# Fitting a nanobody to a tryptophan and its neighboring strands

A tryptophan on a helix is the landmark of this binding site, which otherwise consists of strands and loops. The target was a Pseudomonadota protein annotated as 1-(5-phosphoribosyl)-5-((5-phosphoribosylamino)methylideneamino)imidazole-4-carboxamide isomerase, possibly just one domain of it, and the binder was a 112-residue nanobody.

Target sequence: MKNTAPTKVHLHKKSKILNIAFAHKSYQLPAEFLRVHSPSAEAQGYDQVVLVTGKMDVGIKELELSGNYGIRITFDDGHDTGIFTWNYLADLGENQKALWDTYLKKLEEENQSRDPHTQPLFFTPQSP

Starting nanobody: EVQLVESGGGLVQAGGSLRLSCVASGITLSDSLMAWYRQPPGNERDWVATILGDLTSYADSVKGRFTVSRDNAKNTLYLQMNSLEPEDTATYYCWDALNKIWGQGTLVTVSS

This is the structural model for those sequences.
């Protein structure tokens, strides 16, 4: 097994940061970042990743340990179906900047926003 | 030298309770991941319960009957076992993920 269990997991509710440490590396993972990369089957289509928007203010409500291999994260927007394995959390941490930049680029391409209170300038796509 | 030493095993009748202890020496226990496993006679070692900080998780077969806890001041991991069944008969081991060490085990025998 390449990734072992973390040595420390700290949830900072006020700053909305999950601090997770492994033997030789630690990561600070924002709640929004985790929320938009949730591995839940309901959040992802068969071959398609659903673009999650409007989550810049999301926080983490609670963590639940899942077996000895990961955590379920309950976000304060009600999303609670994502189980983040230790391997997936390490992967998110290692690729945090690249994944975040890709996410921001997708938002721009689809005229969407991180801001839950922003009214989009409407030009509605023709295909529902 | 880093060691984990389990104790508290023994013979108990079905429906009874036992509390297992796992005392660490050579290290100071922290909020890192620790777990209990058990090895039934003639079988492989099975996961029982995990603790990480304040988070806990349990195998389905023991949920509601077993409780894992940790007392860092006593450098000890505990497993409270209630409503014991003959199928719980096994050697119980504690595991420290940070140091990747096992204890020597403590035998629990549940008679009908």
């Amino acid at each position: 097994m390449k990734n072992t269990a973390p040595t420390k997991v700290h949830l900072h509710k006020k700053s909305k940061i999950l601090n997770i440490a492994f033997a030789h590396k630690s990561y600070q993972l924002p709640a929004e970042f985790l929320r938009v990369h949730s591995p839940s089957a309901e959040a992802q289509g068969y071959d398609q990743v659903v673009l999650v928007t409007g989550k810049m203010d999301v926080g983490i409500k609670e963590l639940e340990l899942s077996g000895n291999y990961g955590i379920r994260i309950t976000f304060d927007d009600g999303h609670d179906t994502g189980i983040f394995t230790w391997n997936y959390l390490a992967d998110l941490g290692e690729n945090q900047k690249a994944l975040w930049d890709t996410y921001l680029k997708k938002l721009e391409e689809e005229n969407q926003s991180r801001d839950p209170h922003t009214q989009p300038l409407f030009f509605t796509p023709q295909s529902p | 030298e880093v060691q984990l030493v389990e104790s508290g095993g023994g013979l108990v009748q079905a429906g009874g309770s036992l509390r297992l202890s796992c005392v660490a020496s050579g290290i100071t226990l922290s909020d890192s991941l620790m777990a209990w496993y058990r090895q039934p006679p003639g079988n492989e070692r099975d996961w029982v319960a995990t603790i990480l900080g304040d988070l806990t998780s349990y195998a389905d077969s023991v949920k509601g009957r077993f409780t894992v806890s940790r007392d860092n001041a006593k450098n000890t991991l505990y497993l409270q076992m209630n409503s014991l069944e003959p199928e719980d008969t096994a050697t119980y081991y504690c595991w420290d993920a940070l140091n990747k060490i096992w204890g020597q085990g403590t035998l629990v025998t549940v008679s009908s």

All structures and binding effects here are a prediction model's presumably sensible guesses, and none was measured. Numbering runs sequentially along each chain, without an antibody scheme.

At the start, CDR1 lay against target A5, T7 and W86, while CDR2 covered target V9, L63, L65, G67, N68 and W86. Framework Y37 hydrogen-bonded to target N68, framework W47 rested on target G67, and L98 in CDR3 met target T7.

## S32->G

Binder S32, in CDR1, sat against target T7. The predicted effect of swapping it for glycine was neutral, so the starting design stayed. The mutant could not be placed reliably on the target, leaving no contacts to explain the tie.

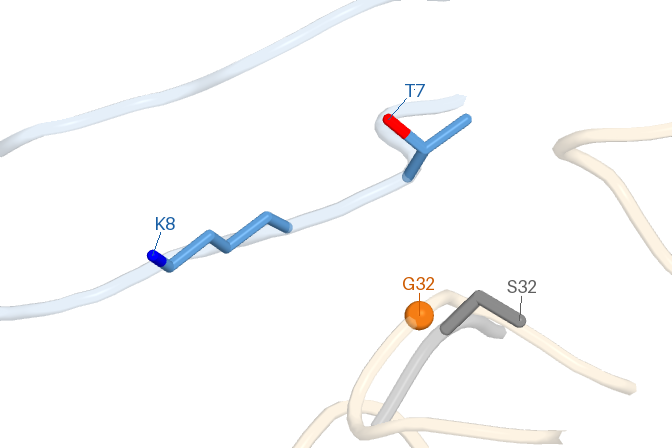
S32->G beside target T7 and K8, with the old side chain in gray, the new residue in orange and the target in blue. Only one of the repeated predictions is pictured each time, with dashes for its possible hydrogen bonds; the text goes by what most predictions agree on, which may be fewer bonds.

## L55->G and K100->Y

Binder L55, in CDR2, leaned on target L63 and L65, whereas K100 in CDR3 had no consistent partner. Predicted binding after the two swaps was weaker, and both were dropped. No dependable binding geometry emerged. Removing a leucine from a hydrophobic patch is a plausible cause, though the tyrosine may have contributed.

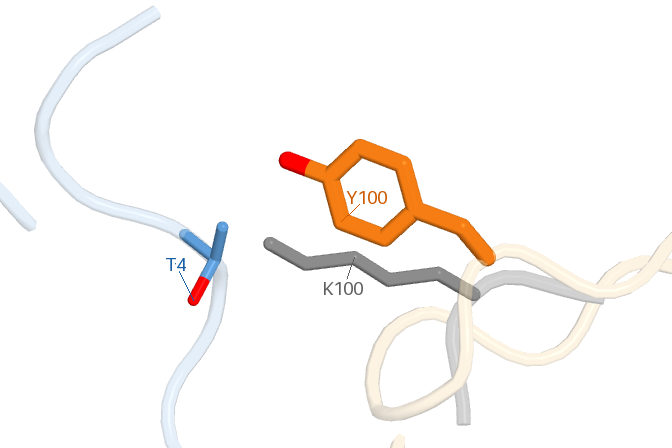
K100->Y near target T4, with the mutant overlaid on the earlier design's pose.

## T56->M and S57->W

In CDR2, T56 only grazed target L65, while S57 lay against it and hydrogen-bonded to the backbone of target G67. With methionine and tryptophan in the sequence, expected affinity was lower, so neither was kept. The modelled placement was uncertain. Tryptophan may be too bulky for the serine's spot, but its effect cannot be separated from the methionine's.

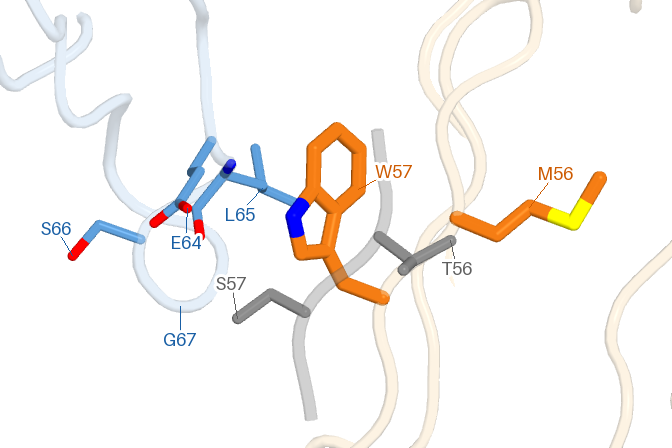
S57->W and T56->M with target E64, L65, S66 and G67.

## L33->I and S57->K

This mutant changed L33 in CDR1, which touched target A5 and W86, along with S57, the CDR2 partner of target L65 and G67. Binding was predicted to deteriorate, and the starting design remained the best so far. The complex had no trustworthy arrangement. Isoleucine's branching might fit poorly against the tryptophan, or the long lysine might forfeit the serine's hydrogen bond.

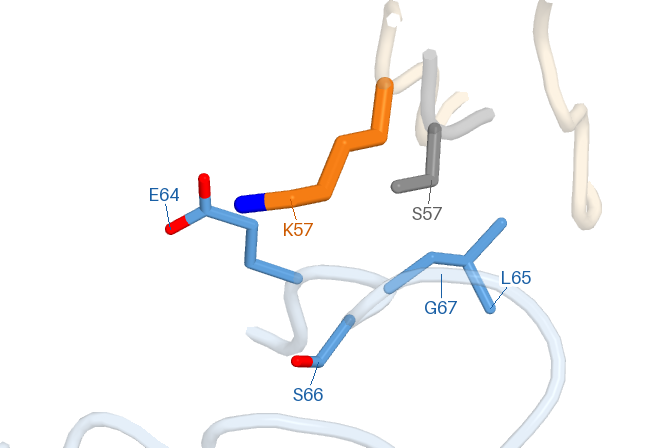
S57->K with target E64, L65, S66 and G67.

## S57->D

Here binder S57, with its contacts to target L65 and G67, was swapped alone. Versus the best design so far, the aspartate mutant bound better in the prediction, and it was carried forward.

D57 still touched target L65 and still hydrogen-bonded to the G67 backbone, so the contacts do not explain the gain. One possibility is that a carboxylate accepts a backbone hydrogen bond more strongly than a hydroxyl while remaining short enough to fit.

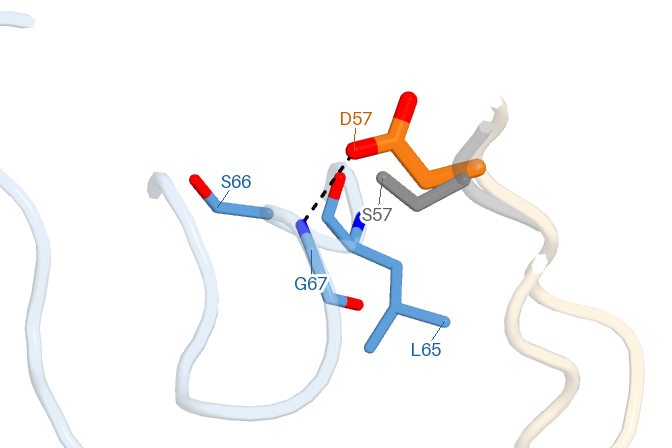
S57->D with target L65, S66 and G67.

## D31->A and A97->S

Binder D31 in CDR1 brushed target T7, and A97 in CDR3 brushed target A5. The pair of swaps was evaluated for binding, and the computed call was unfavorable, so both were discarded. A31 and S97 made the same glancing contacts as their predecessors, which leaves the loss unexplained.

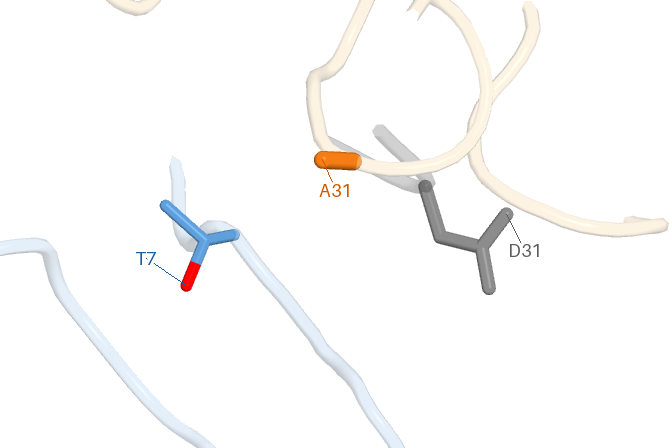
D31->A beside target T7.

## G53->S

Binder G53, in CDR2, had no lasting contact with the target. Modelled binding after the swap to serine was stronger, and S53 joined D57 in the best design so far.

The serine settled against target V9 and hydrogen-bonded to its backbone. Elsewhere, binder L33 picked up target P6, and binder L52 picked up target K8. A small polar side chain probably anchored the loop to this strand and helped the leucines seat more closely.

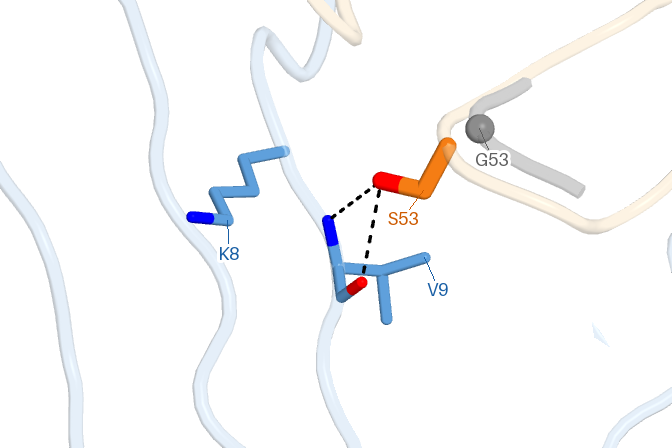
G53->S with target K8 and V9.

## K100->Q

Binder K100, in CDR3, still lacked a regular partner. With glutamine in its place, predicted affinity was essentially unchanged, and the lysine stayed. Q100 did not engage the target either, which probably explains why removing the charge mattered so little.

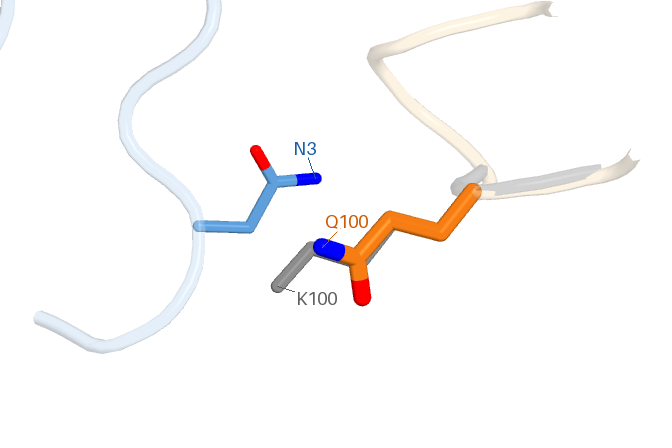
K100->Q near target N3.

## T50->L

Binder T50, in CDR2, nestled against target L65, G67 and N68 and hydrogen-bonded to the G67 backbone. For the leucine mutant, computed binding deteriorated sharply, so threonine was retained. No convincing bound arrangement was found. Leucine is larger and has no hydroxyl, so it likely crowded the target loop while giving up the hydrogen bond.

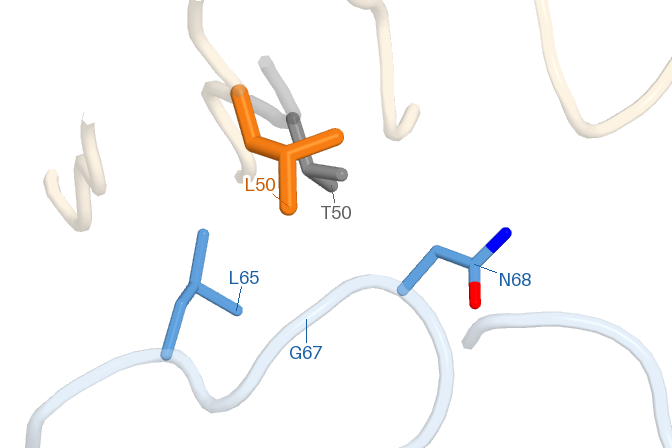
T50->L with target L65, G67 and N68.

## S30->G and S32->G

In CDR1, S30 skimmed target T7, while S32 rested on T7 and shared a backbone-to-backbone hydrogen bond with it. Versus the best design so far, the double glycine mutant was predicted to bind better, and both swaps were kept.

G30 had no persistent contact, and G32 kept only the backbone bond. Glycine's conformational freedom may have let the loop meet the target strand with less strain. S32->G alone had been neutral, but in a design without D57 and S53, so neither glycine can take the credit individually.

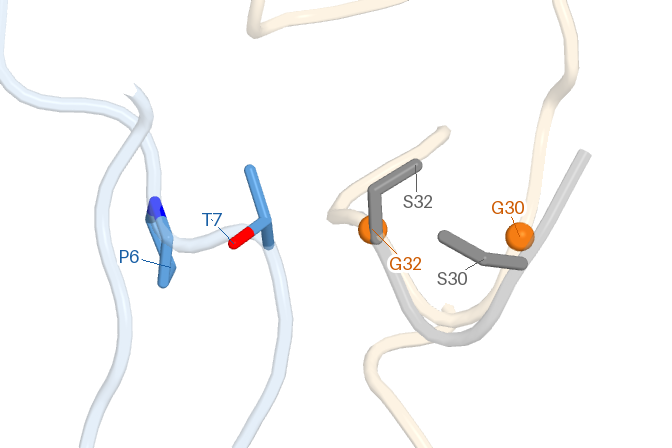
S32->G and S30->G with target P6 and T7.

## L55->E

By now, binder L55 in CDR2 touched target V9 as well as L63 and L65. The predicted effect of glutamate on binding was strongly unfavorable, and the leucine stayed. The mutant had no well-defined position on the target. Burying a carboxylate among aliphatic side chains is costly, and a need for hydrophobic cover here would also fit the earlier mutant containing L55->G.

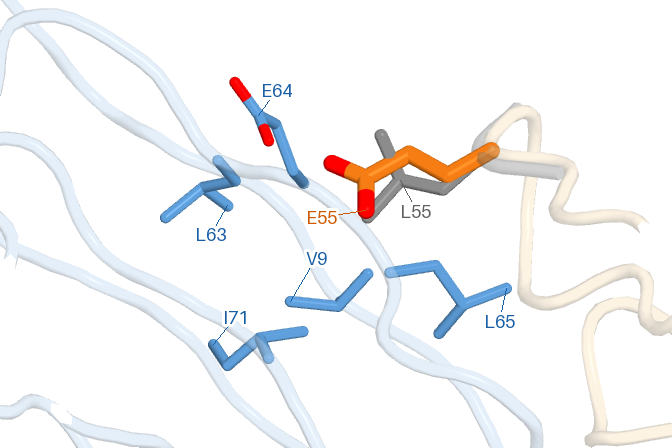
L55->E overlaid on the earlier design's pose, with target V9, L63, E64, L65 and I71.

## T50->H

This swap put histidine in place of binder T50, which contacted target L65, G67 and N68. Expected binding afterward was much weaker, and the swap was rejected. The model could not settle on a complex. Histidine can form hydrogen bonds yet fared like leucine, which suggests that size or shape was the shared problem.

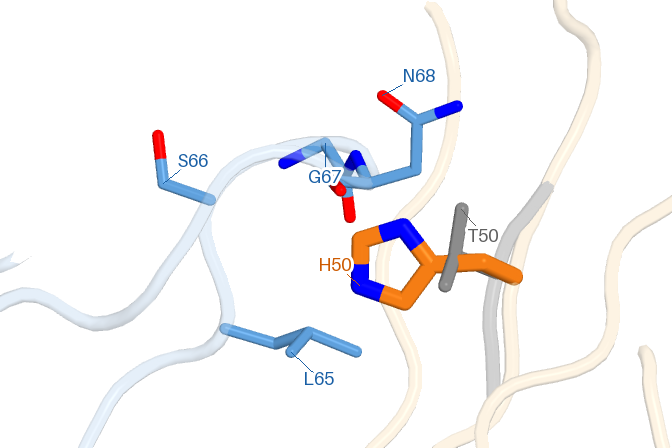
T50->H overlaid on the earlier design's pose, with target L65, S66, G67 and N68.

## S53->G

Binder S53, which touched target V9 and bonded to its backbone, was returned to glycine. Once that swap was in, predicted affinity was lower, so serine remained.

G53 made no stable contact. Binder D31 and L52 also lost target K8, and binder L55 lost target V9. This supports the idea that the serine holds a wider stretch of the interface in place.

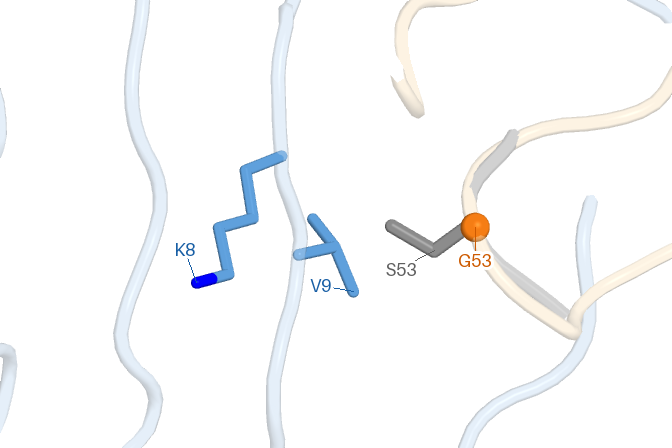
S53->G with target K8 and V9.

## I51->T

Binder I51, in CDR2, made only marginal contact with target L65. For the threonine mutant, modelled binding persisted about unchanged, and isoleucine was kept. T51 was just as peripheral. Side chains alternate direction along a strand, so this one probably points away while binder T50 and L52 face the target.

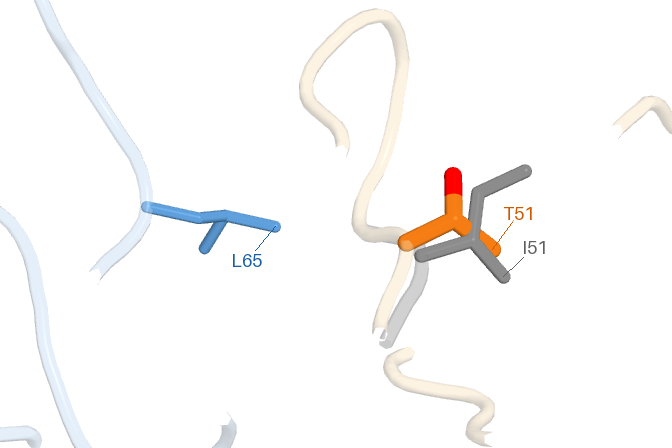
I51->T beside target L65.

## L33->Y and S53->R

Binder L33 in CDR1 lay against target P6 and W86, with a main-chain hydrogen bond to P6, while S53 in CDR2 held target V9. Versus the best design so far, the double mutant was computed to bind far worse, and it was set aside. Its placement was unreliable. Both swaps add bulk at close contacts, and either could have pushed the chains apart.

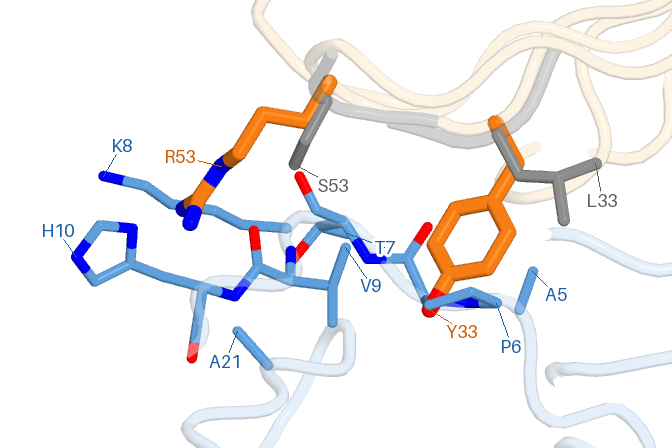
L33->Y and S53->R overlaid on the earlier design's pose, with target A5, P6, T7, K8, V9, H10 and A21.

## K100->Q with G30 and G32 in place

In the design carrying both new glycines, binder K100 hydrogen-bonded to target N3. Glutamine was evaluated in this setting, and the predicted call was neutral, so lysine stayed. Q100 lost the bond, suggesting that this link to a probably flexible terminal loop was worth little.

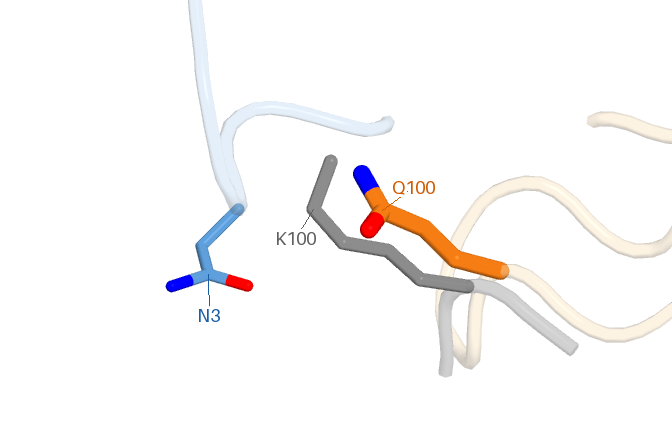
K100->Q beside target N3.

## What this target wants from a binder

The best design overall carried S30->G, S32->G, G53->S and S57->D. It was predicted to bind far better than the start, with a confidently modelled interface.

Final nanobody: EVQLVESGGGLVQAGGSLRLSCVASGITLGDGLMAWYRQPPGNERDWVATILSDLTDYADSVKGRFTVSRDNAKNTLYLQMNSLEPEDTATYYCWDALNKIWGQGTLVTVSS

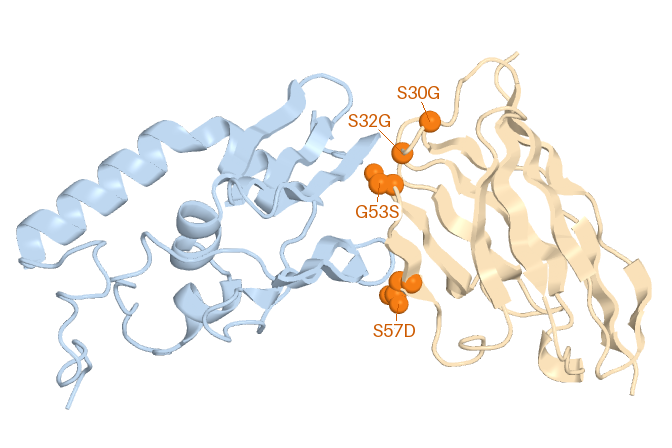
The whole final complex, with the target in pale blue, the binder in pale orange and the side chains that differ from the start as orange spheres.

The predictions favor a hydrophobic center, with binder L33, L52 and L55 together covering target P6, V9, L63, L65 and W86. Of these, L55 has the most direct support. L33 was changed only alongside other swaps, and the case for L52, like that for binder Y37, W47 and L98, rests on contacts alone.

Around that center, they favor short polar side chains that reach the target's backbone: threonine at binder position 50 and aspartate at 57 for target G67, and serine at 53 for target V9. In CDR1, they favor glycines at 30 and 32 together, with the loop's backbone bonding to target P6 and T7. Binder positions 51 and 100 tolerated threonine and glutamine, respectively.

The clearest things to avoid, by these predictions, are larger side chains at binder position 50 and a negative charge at 55. Bulky replacements at 33, 53 and 57, and glycine at 55, also look risky, although that evidence comes only from paired swaps.